The target, the bacterial toxin HicA: MNIDGLKNPKNVKFEDLLKICIHYFGKPRITGSHHIFKTPWKGDPRINIQKDGKMAKPYQVKMVLRALEKLEEKHGS

The starting nanobody: EVQLVESGGGVVQPGGSLRLSCAASGFDFSLFSMSWVRQAPGKGPEWVSYIFFLGKTARYADSVKGRFTISRDNSKNTLYLQMNSLRPEDTALYYCAKPKSPTGTGFDLLSSQGTLVTVSS

Co-folded model of the target and the binder:
């Protein structure tokens, strides 16, 4: 899978987003349709993704990308 | 099976340029930060440069800052090192490296041969 696909949030499959989140943040806590991931920081961005058919919701993809950017900043400092 | 195959080395004069490539296979390349490491004759490995998984941030050893540029092309599963203003002390076997984990800093120098760069007049 290619992480650059997150730059097009309307065209991201949920399974791909789930694999990406698991890769960086580990196993989610599942509550109903929500897959909630812990982050190594307090507060925002928080990672909560939901299946909507085969696709991920675009705003949740955007939040994941923000979280990945923050993760890169922490390791880059 | 993870494979990293380096190429682009050669013999150049001081002040010259080379572009190294690292072809990656057997893993989801775009999900990993990547590094270049070099080993000069008779010395231990020296970290050269690091590019993060999103490609927004790169880091360089002080000895190469301003002369070397790391980059990546996730569509080709390829890592690059543009080396300019080469000096004799840049002579080394150059390896690309994958971290052991997505958030770790350790290197996994798998069974690669590296690519030899010789800077000599």
């Amino acid at each position: 899978m290619n992480i650059d696909g997150l730059k097009n949030p309307k065209n991201v499959k949920f399974e791909d987003l789930l694999k990406i989140c698991i890769h960086y943040f580990g196993k989610p806590r599942i509550t109903g349709s929500h897959h909630i991931f812990k982050t190594p920081w307090k507060g925002d961005p928080r990672i909560n993704i939901q299946k909507d058919g085969k696709m991920a919701k675009p705003y949740q993809v955007k939040m994941v990308l923000r979280a990945l950017e923050k993760l890169e900043e922490k390791h880059g400092s | 099976e993870v494979q990293l195959v380096e190429s682009g080395g050669g013999v150049v004069q001081p002040g010259g340029s080379l572009r190294l490539s690292c072809a990656a296979s057997g893993f989801d390349f775009s999900l990993f930060s990547m590094s270049w490491v070099r080993q000069a004759p008779g010395k231990g490995p020296e970290w050269v440069s690091y590019i993060f998984f999103l490609g927004k941030t790169a880091r360089y050893a002080d000895s190469v800052k301003g002369r070397f540029t790391i980059s990546r092309d996730n569509s080709k599963n390829t890592l690059y090192l543009q080396m300019n203003s080469l000096r004799p002390e840049d002579t080394a076997l150059y390896y690309c490296a994958k971290p052991k984990s997505p958030t770790g800093t350790g290197f996994d120098l798998l069974s690669s041969q590296g690519t030899l760069v010789t800077v000599s007049s």

The site was mostly helical, bringing together HicA's N-terminal residues Met1 to Asp4, the rings of His23 and Tyr24, and a stretch from Leu65 to Gly76 that mixes leucines with glutamates. Numbering runs sequentially along each chain, without an antibody scheme. All structures and outcomes here were computed, not measured.

## Candidate 1: F52I+R59S+P102Q

The binder's Phe52, in CDR2, lay against HicA's Glu72, His75 and Gly76, while its Arg59 hydrogen-bonded to that glycine's backbone. Pro102, in CDR3, touched the target's His23 and Tyr24.

Swapping all three was predicted to lower affinity, so the start remained the running best. No reliable binding pose emerged, and no single swap could be blamed.

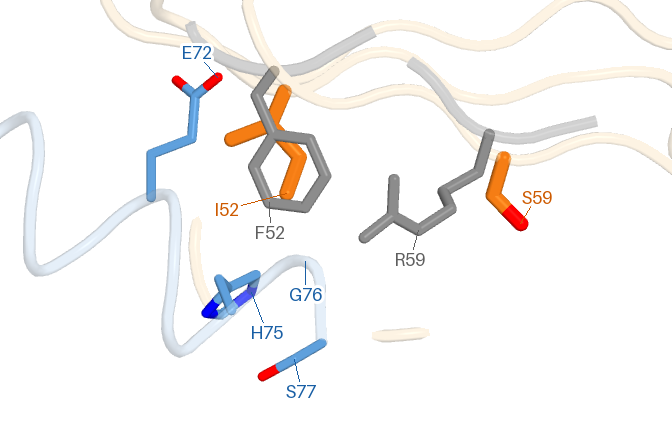
F52I and R59S near HicA's Glu72, His75 and Gly76, with old side chains gray, new ones orange and target residues blue. Throughout, dashed lines are the polar contacts of just the one model drawn; the description keeps to bonds found in a majority of the models.

## Candidate 2: F32Y+A58I

Phe32, in CDR1, rested on HicA's His23, while the binder's Ala58 had no steady partner on the target.

For predicted binding, the pair was beneficial, and both swaps were kept. Tyr32 added a hydroxyl and retained the His23 contact, and Ile58 still made no lasting contact. The contacts did not explain the gain.

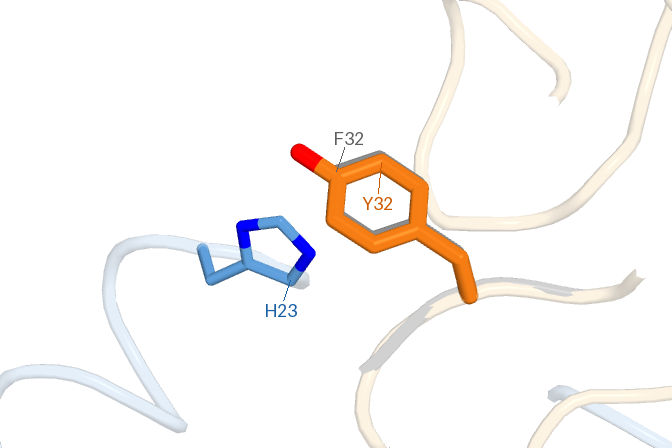
F32Y beside HicA's His23.

## Candidate 3: T57Q

Thr57, in CDR2, touched HicA's Glu72 and hydrogen-bonded to it through both backbone and side chain.

Modelled affinity was similar to that of the running best, and the swap was set aside. Gln57 lost the side-chain bond but reached the target's Gly76, perhaps an even trade.

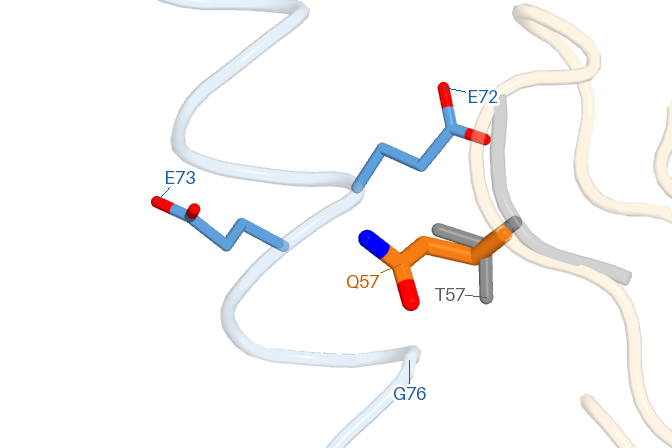
T57Q near HicA's Glu72, Glu73 and Gly76.

## Candidate 4: Y50F+F52S+P102V

The binder's Tyr50 had no stable target contact. Its Phe52 covered HicA's Glu72, His75 and Gly76, and its Pro102 met the target's His23 and Tyr24.

This variant was computed to enhance affinity and became the running best. Phe50 stayed uninvolved, and Val102 kept proline's partners. The binder's Ser52 and Gly55 backbone now hydrogen-bonded to HicA's Glu72, while Thr57 let go of it. A small hydroxyl may have suited that carboxylate better than a ring did, though the swaps were not tested separately.

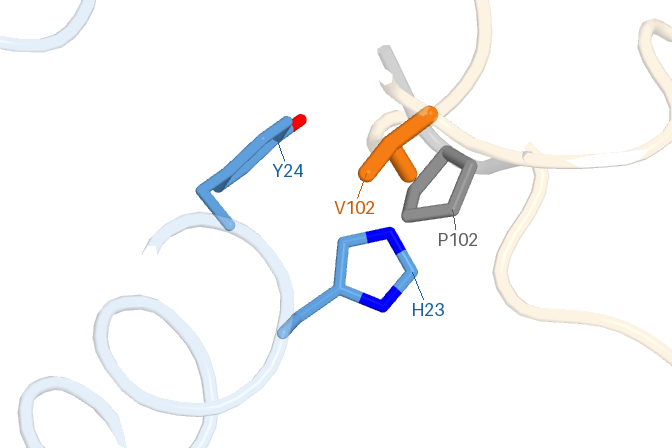
P102V against HicA's His23 and Tyr24.

## Candidate 5: L31F+S52F+T103L

Leu31, in CDR1, sat among HicA's Ile3, His23 and Tyr24. The binder's Ser52 bonded to the target's Glu72, and its Thr103 touched the target's His75.

The combination was very harmful to predicted binding and was dropped. Phe31 additionally reached HicA's Met1 and Ile20, Leu103 moved to its Leu71, and Phe52 regained its old contacts. However, the bonds from binder positions 52 and 55 to Glu72 vanished, as did Ser30's bond to the target's Met1. The bulkier side chains may have shifted the loops, at a cost that restored Thr57 bonds and a new salt bridge from Asp28 to HicA's Lys19 did not repay.

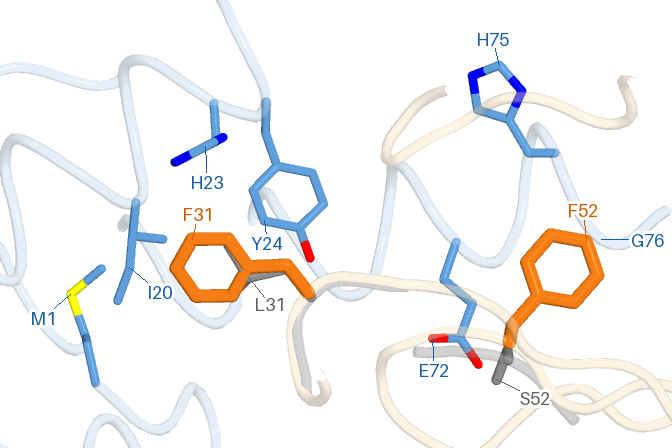
L31F and S52F with HicA's Met1, Ile20, His23, Tyr24 and Glu72.

## Candidate 6: T57Q

In the running best, the binder's Thr57 now touched only HicA's Gly76.

Expected affinity was higher this time, and the swap was carried forward. Gln57 contacted the target's Glu72 and Gly76, and the binder's Leu54 gained HicA's Leu65. With no threonine hydrogen bond left to sacrifice, glutamine's reach probably became a net gain. The same swap can fare differently once its neighbours change.

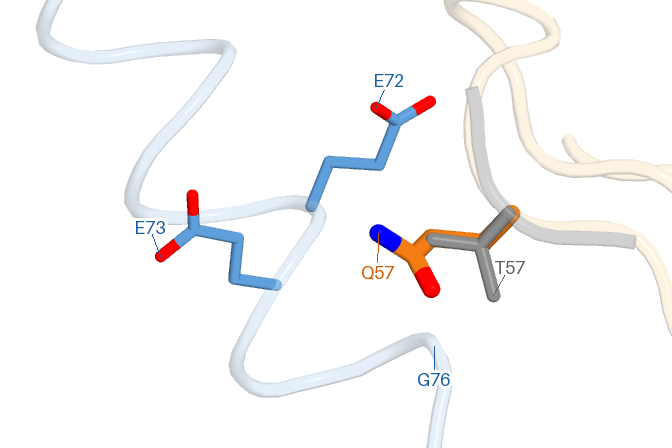
T57Q alongside HicA's Glu72, Glu73 and Gly76.

## Candidate 7: R59H

The binder's Arg59 hydrogen-bonded to the backbone of HicA's Gly76.

The swap was predicted to preserve affinity and was not adopted. His59 kept the bond and touched the target's Ser77, suggesting that either donor could serve.

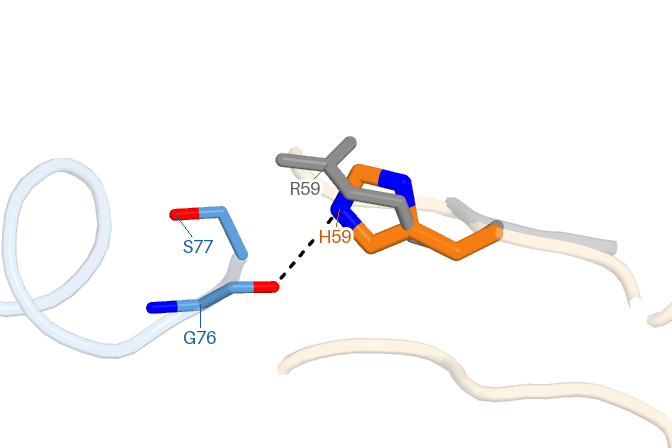
R59H beside HicA's Gly76 and Ser77.

## Candidate 8: Y32R+F53N

The binder's Tyr32 leaned on HicA's His23, while Phe53, in CDR2, spanned the target's Tyr24, Leu68 and Glu72.

Modelled binding suffered badly, and the pair was discarded. The variant could not be placed with confidence. Replacing two rings with polar groups plausibly removed important nonpolar packing.

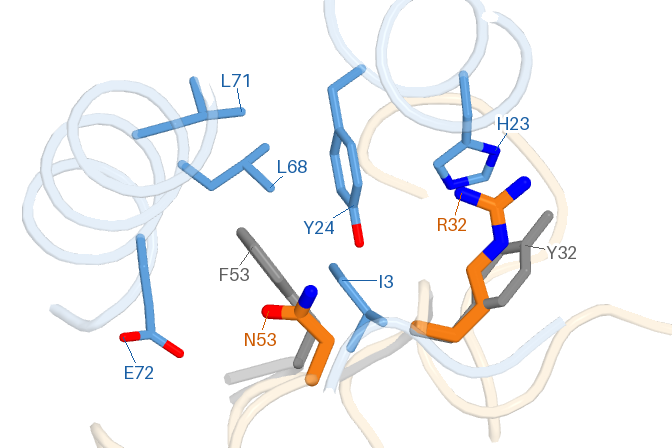
Y32R and F53N, laid onto the earlier design's pose, near HicA's His23, Tyr24, Leu68 and Glu72.

## Candidate 9: S30T+L31N

Ser30, in CDR1, hydrogen-bonded to the backbones of HicA's Met1 and Ile3. Its neighbour Leu31 nestled against the target's Ile3, His23 and Tyr24.

Predicted affinity fell far below that of the running best, which stayed in place. No dependable pose was found. Asparagine may have been too polar for leucine's niche, or threonine's methyl may have crowded the target's backbone.

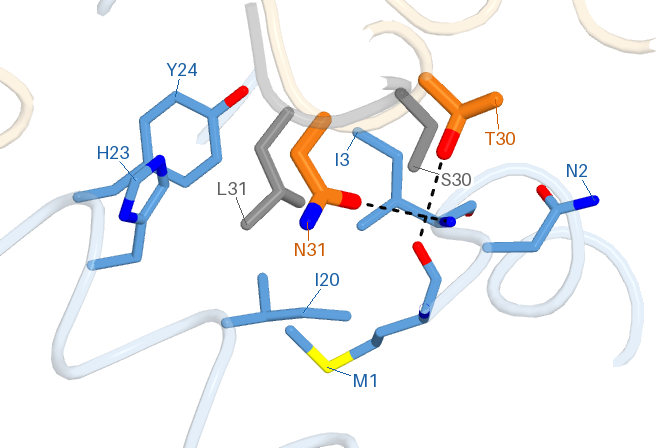
S30T and L31N near HicA's Met1, Ile3, His23 and Tyr24.

## Candidate 10: S52G+F53I+L54Y

All three CDR2 residues touched HicA's Glu72. Phe53 also met the target's Tyr24 and Leu68, and Leu54 its Ile3, Leu65, Leu68 and Glu69.

The variant was computed to lower affinity sharply and was rejected. Its placement was uncertain. Losing a hydroxyl, losing a ring and enlarging a well-surrounded side chain could each have contributed.

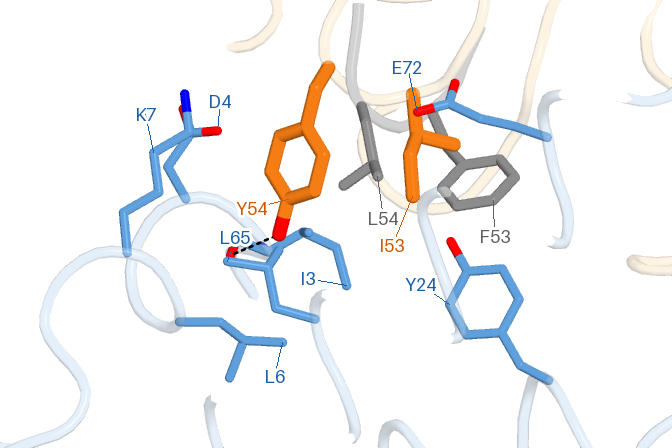
F53I and L54Y near HicA's Ile3, Tyr24, Leu65 and Glu72.

## Candidate 11: L54I

The binder's Leu54 linked HicA's Ile3 with the helix carrying Leu65, Leu68, Glu69 and Glu72.

For predicted binding, the swap was harmful, so leucine stayed. Ile54 lost the target's Ile3 and Leu65 but kept the rest. Because the two side chains are isomers, shape was the likely cause: isoleucine branches closer to the backbone.

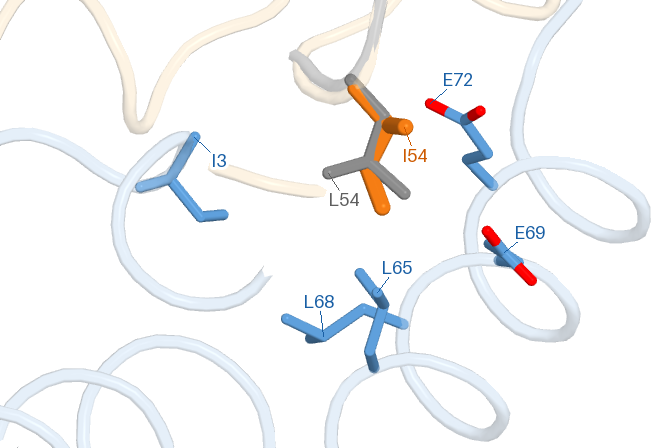
L54I among HicA's Ile3, Leu65, Leu68, Glu69 and Glu72.

## Candidate 12: L54Y

This swap put an aromatic ring where the binder's Leu54 met HicA's Ile3, Leu65 and Leu68.

Expected affinity was far lower than for the running best, and leucine again stayed. No convincing complex emerged. Tyrosine was probably too large for the space, which could also help explain candidate 10.

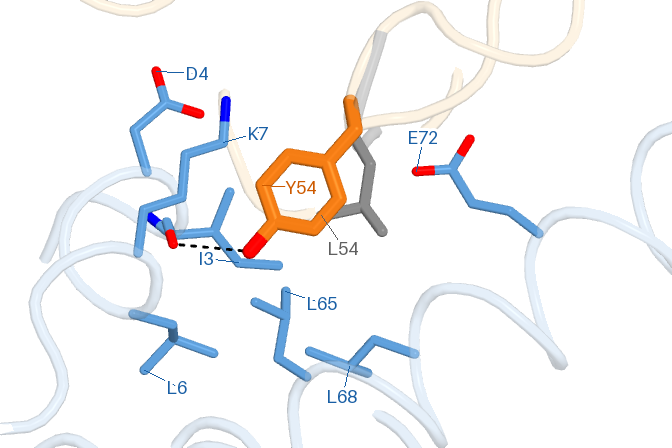
L54Y near HicA's Ile3, Leu6, Leu65 and Leu68.

## Candidate 13: K56R

Lys56, in CDR2, formed a salt bridge with HicA's Glu69.

The variant was modelled as affinity-preserving and was not kept. Arg56 bridged to both Glu69 and Glu72 on the target and added a backbone bond to the latter. Those extra contacts brought no clear gain, perhaps because lysine already supplied the useful charge.

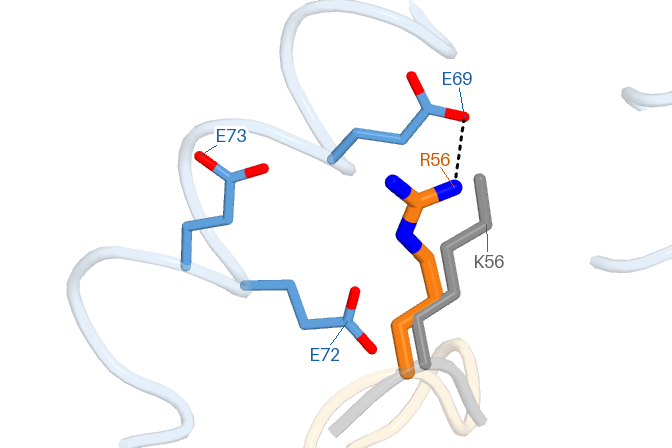
K56R beside HicA's Glu69, Glu72 and Glu73.

## Candidate 14: V102I

Val102, in CDR3, rested against HicA's His23 and Tyr24.

The swap was inconsequential for computed binding, and valine remained. Ile102 touched the same pair, so its extra carbon apparently found little to do.

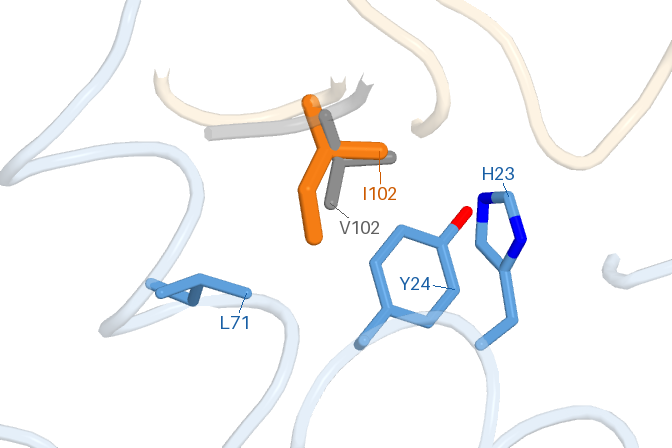
V102I near HicA's His23, Tyr24 and Leu71.

## Candidate 15: Y32N

The binder's Tyr32 had HicA's His23 as its partner.

Predicted affinity was lower than for the running best, so tyrosine was retained. Asn32 made no steady contact, the binder's Leu54 lost HicA's Leu65, and its Val102 lost HicA's Tyr24. A ring here may have helped seat the other loops too.

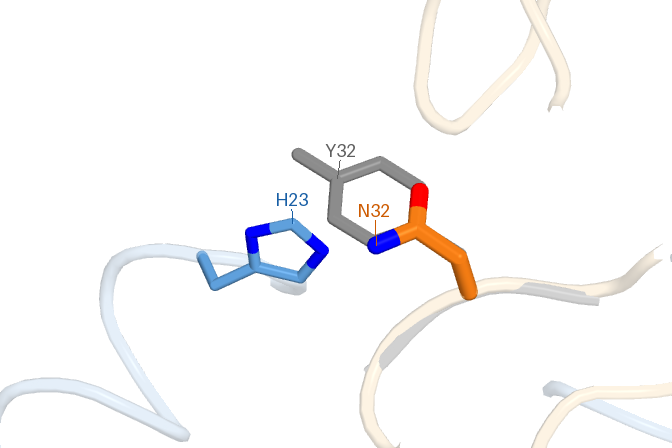
Y32N beside HicA's His23.

## Candidate 16: T103H

Thr103, in CDR3, only grazed HicA's His75.

The swap was expected to leave affinity about the same and was passed over. His103 bonded to the backbone of the target's Tyr24 and touched its Leu71, while the binder's Asp28 lost HicA's Met1. The changes may have cancelled out.

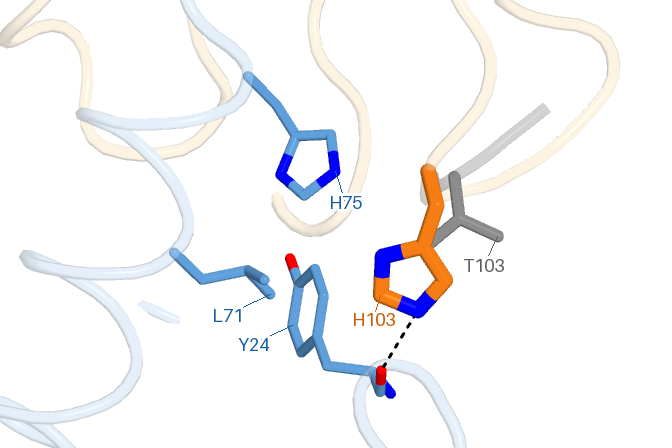
T103H near HicA's Tyr24, Leu71 and His75.

## Candidate 17: S30D+L31I+F53T

The binder's Ser30 held HicA's N-terminal backbone. Its Leu31 and Phe53 shared the target's Tyr24 and reached Ile3 and Leu68, respectively.

Together, the swaps were severely harmful to predicted binding and were dropped. With no trustworthy pose, the added charge, altered branching and missing ring all remained possible causes.

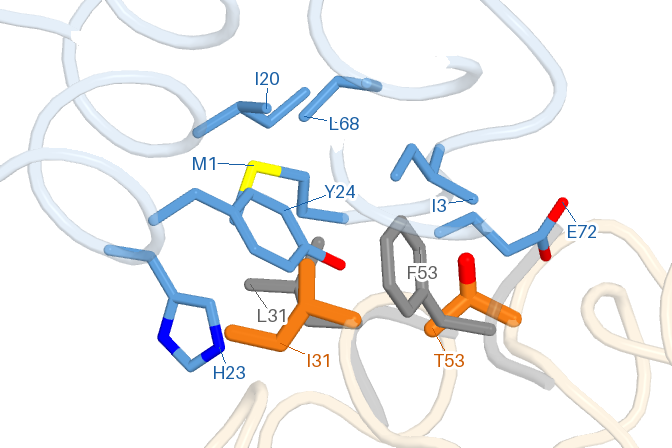
L31I and F53T, laid onto the earlier design's pose, near HicA's Ile3, His23, Tyr24 and Leu68.

## What HicA wants from a binder

The overall best was candidate 6, carrying F32Y+Y50F+F52S+T57Q+A58I+P102V. Its predicted binding was far better than the start's, with moderate confidence in the modelled interface.

Its sequence: EVQLVESGGGVVQPGGSLRLSCAASGFDFSLYSMSWVRQAPGKGPEWVSFISFLGKQIRYADSVKGRFTISRDNSKNTLYLQMNSLRPEDTALYYCAKPKSVTGTGFDLLSSQGTLVTVSS

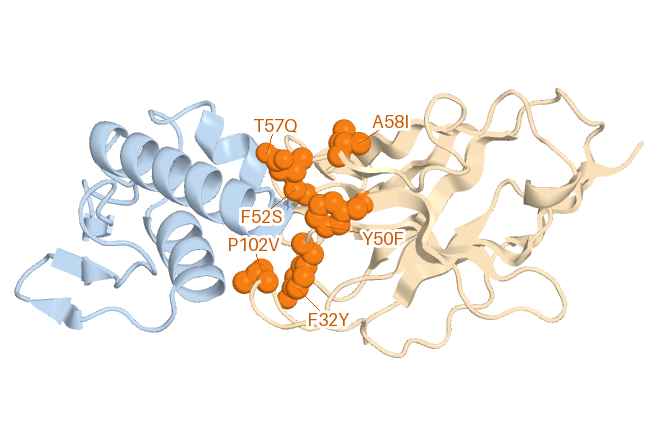
The final complex, with HicA pale blue, the binder pale orange and side chains that differ from the start as orange spheres.

The predictions favored a closely fitted nonpolar centre. The clearest evidence was for leucine at binder position 54, against HicA's Ile3, Leu65 and Leu68, and an aromatic ring at 32, against its His23. The binder's Ser30, Leu31 and Phe53 also looked worth keeping, though they were changed only in combinations.

Around HicA's Glu72, the favored design offered hydrogen bonds from Ser52 and the CDR2 backbone, and Gln57 helped only once that arrangement was present. Other binder positions allowed some choice: lysine or arginine at 56, arginine or histidine at 59, valine or isoleucine at 102, and threonine or histidine at 103.

The predictions argued against reshaping or enlarging Leu54, replacing the central nonpolar residues with polar ones, and adding bulk at 31, 52 and 103 together. Extra contacts alone did not reliably improve predicted binding.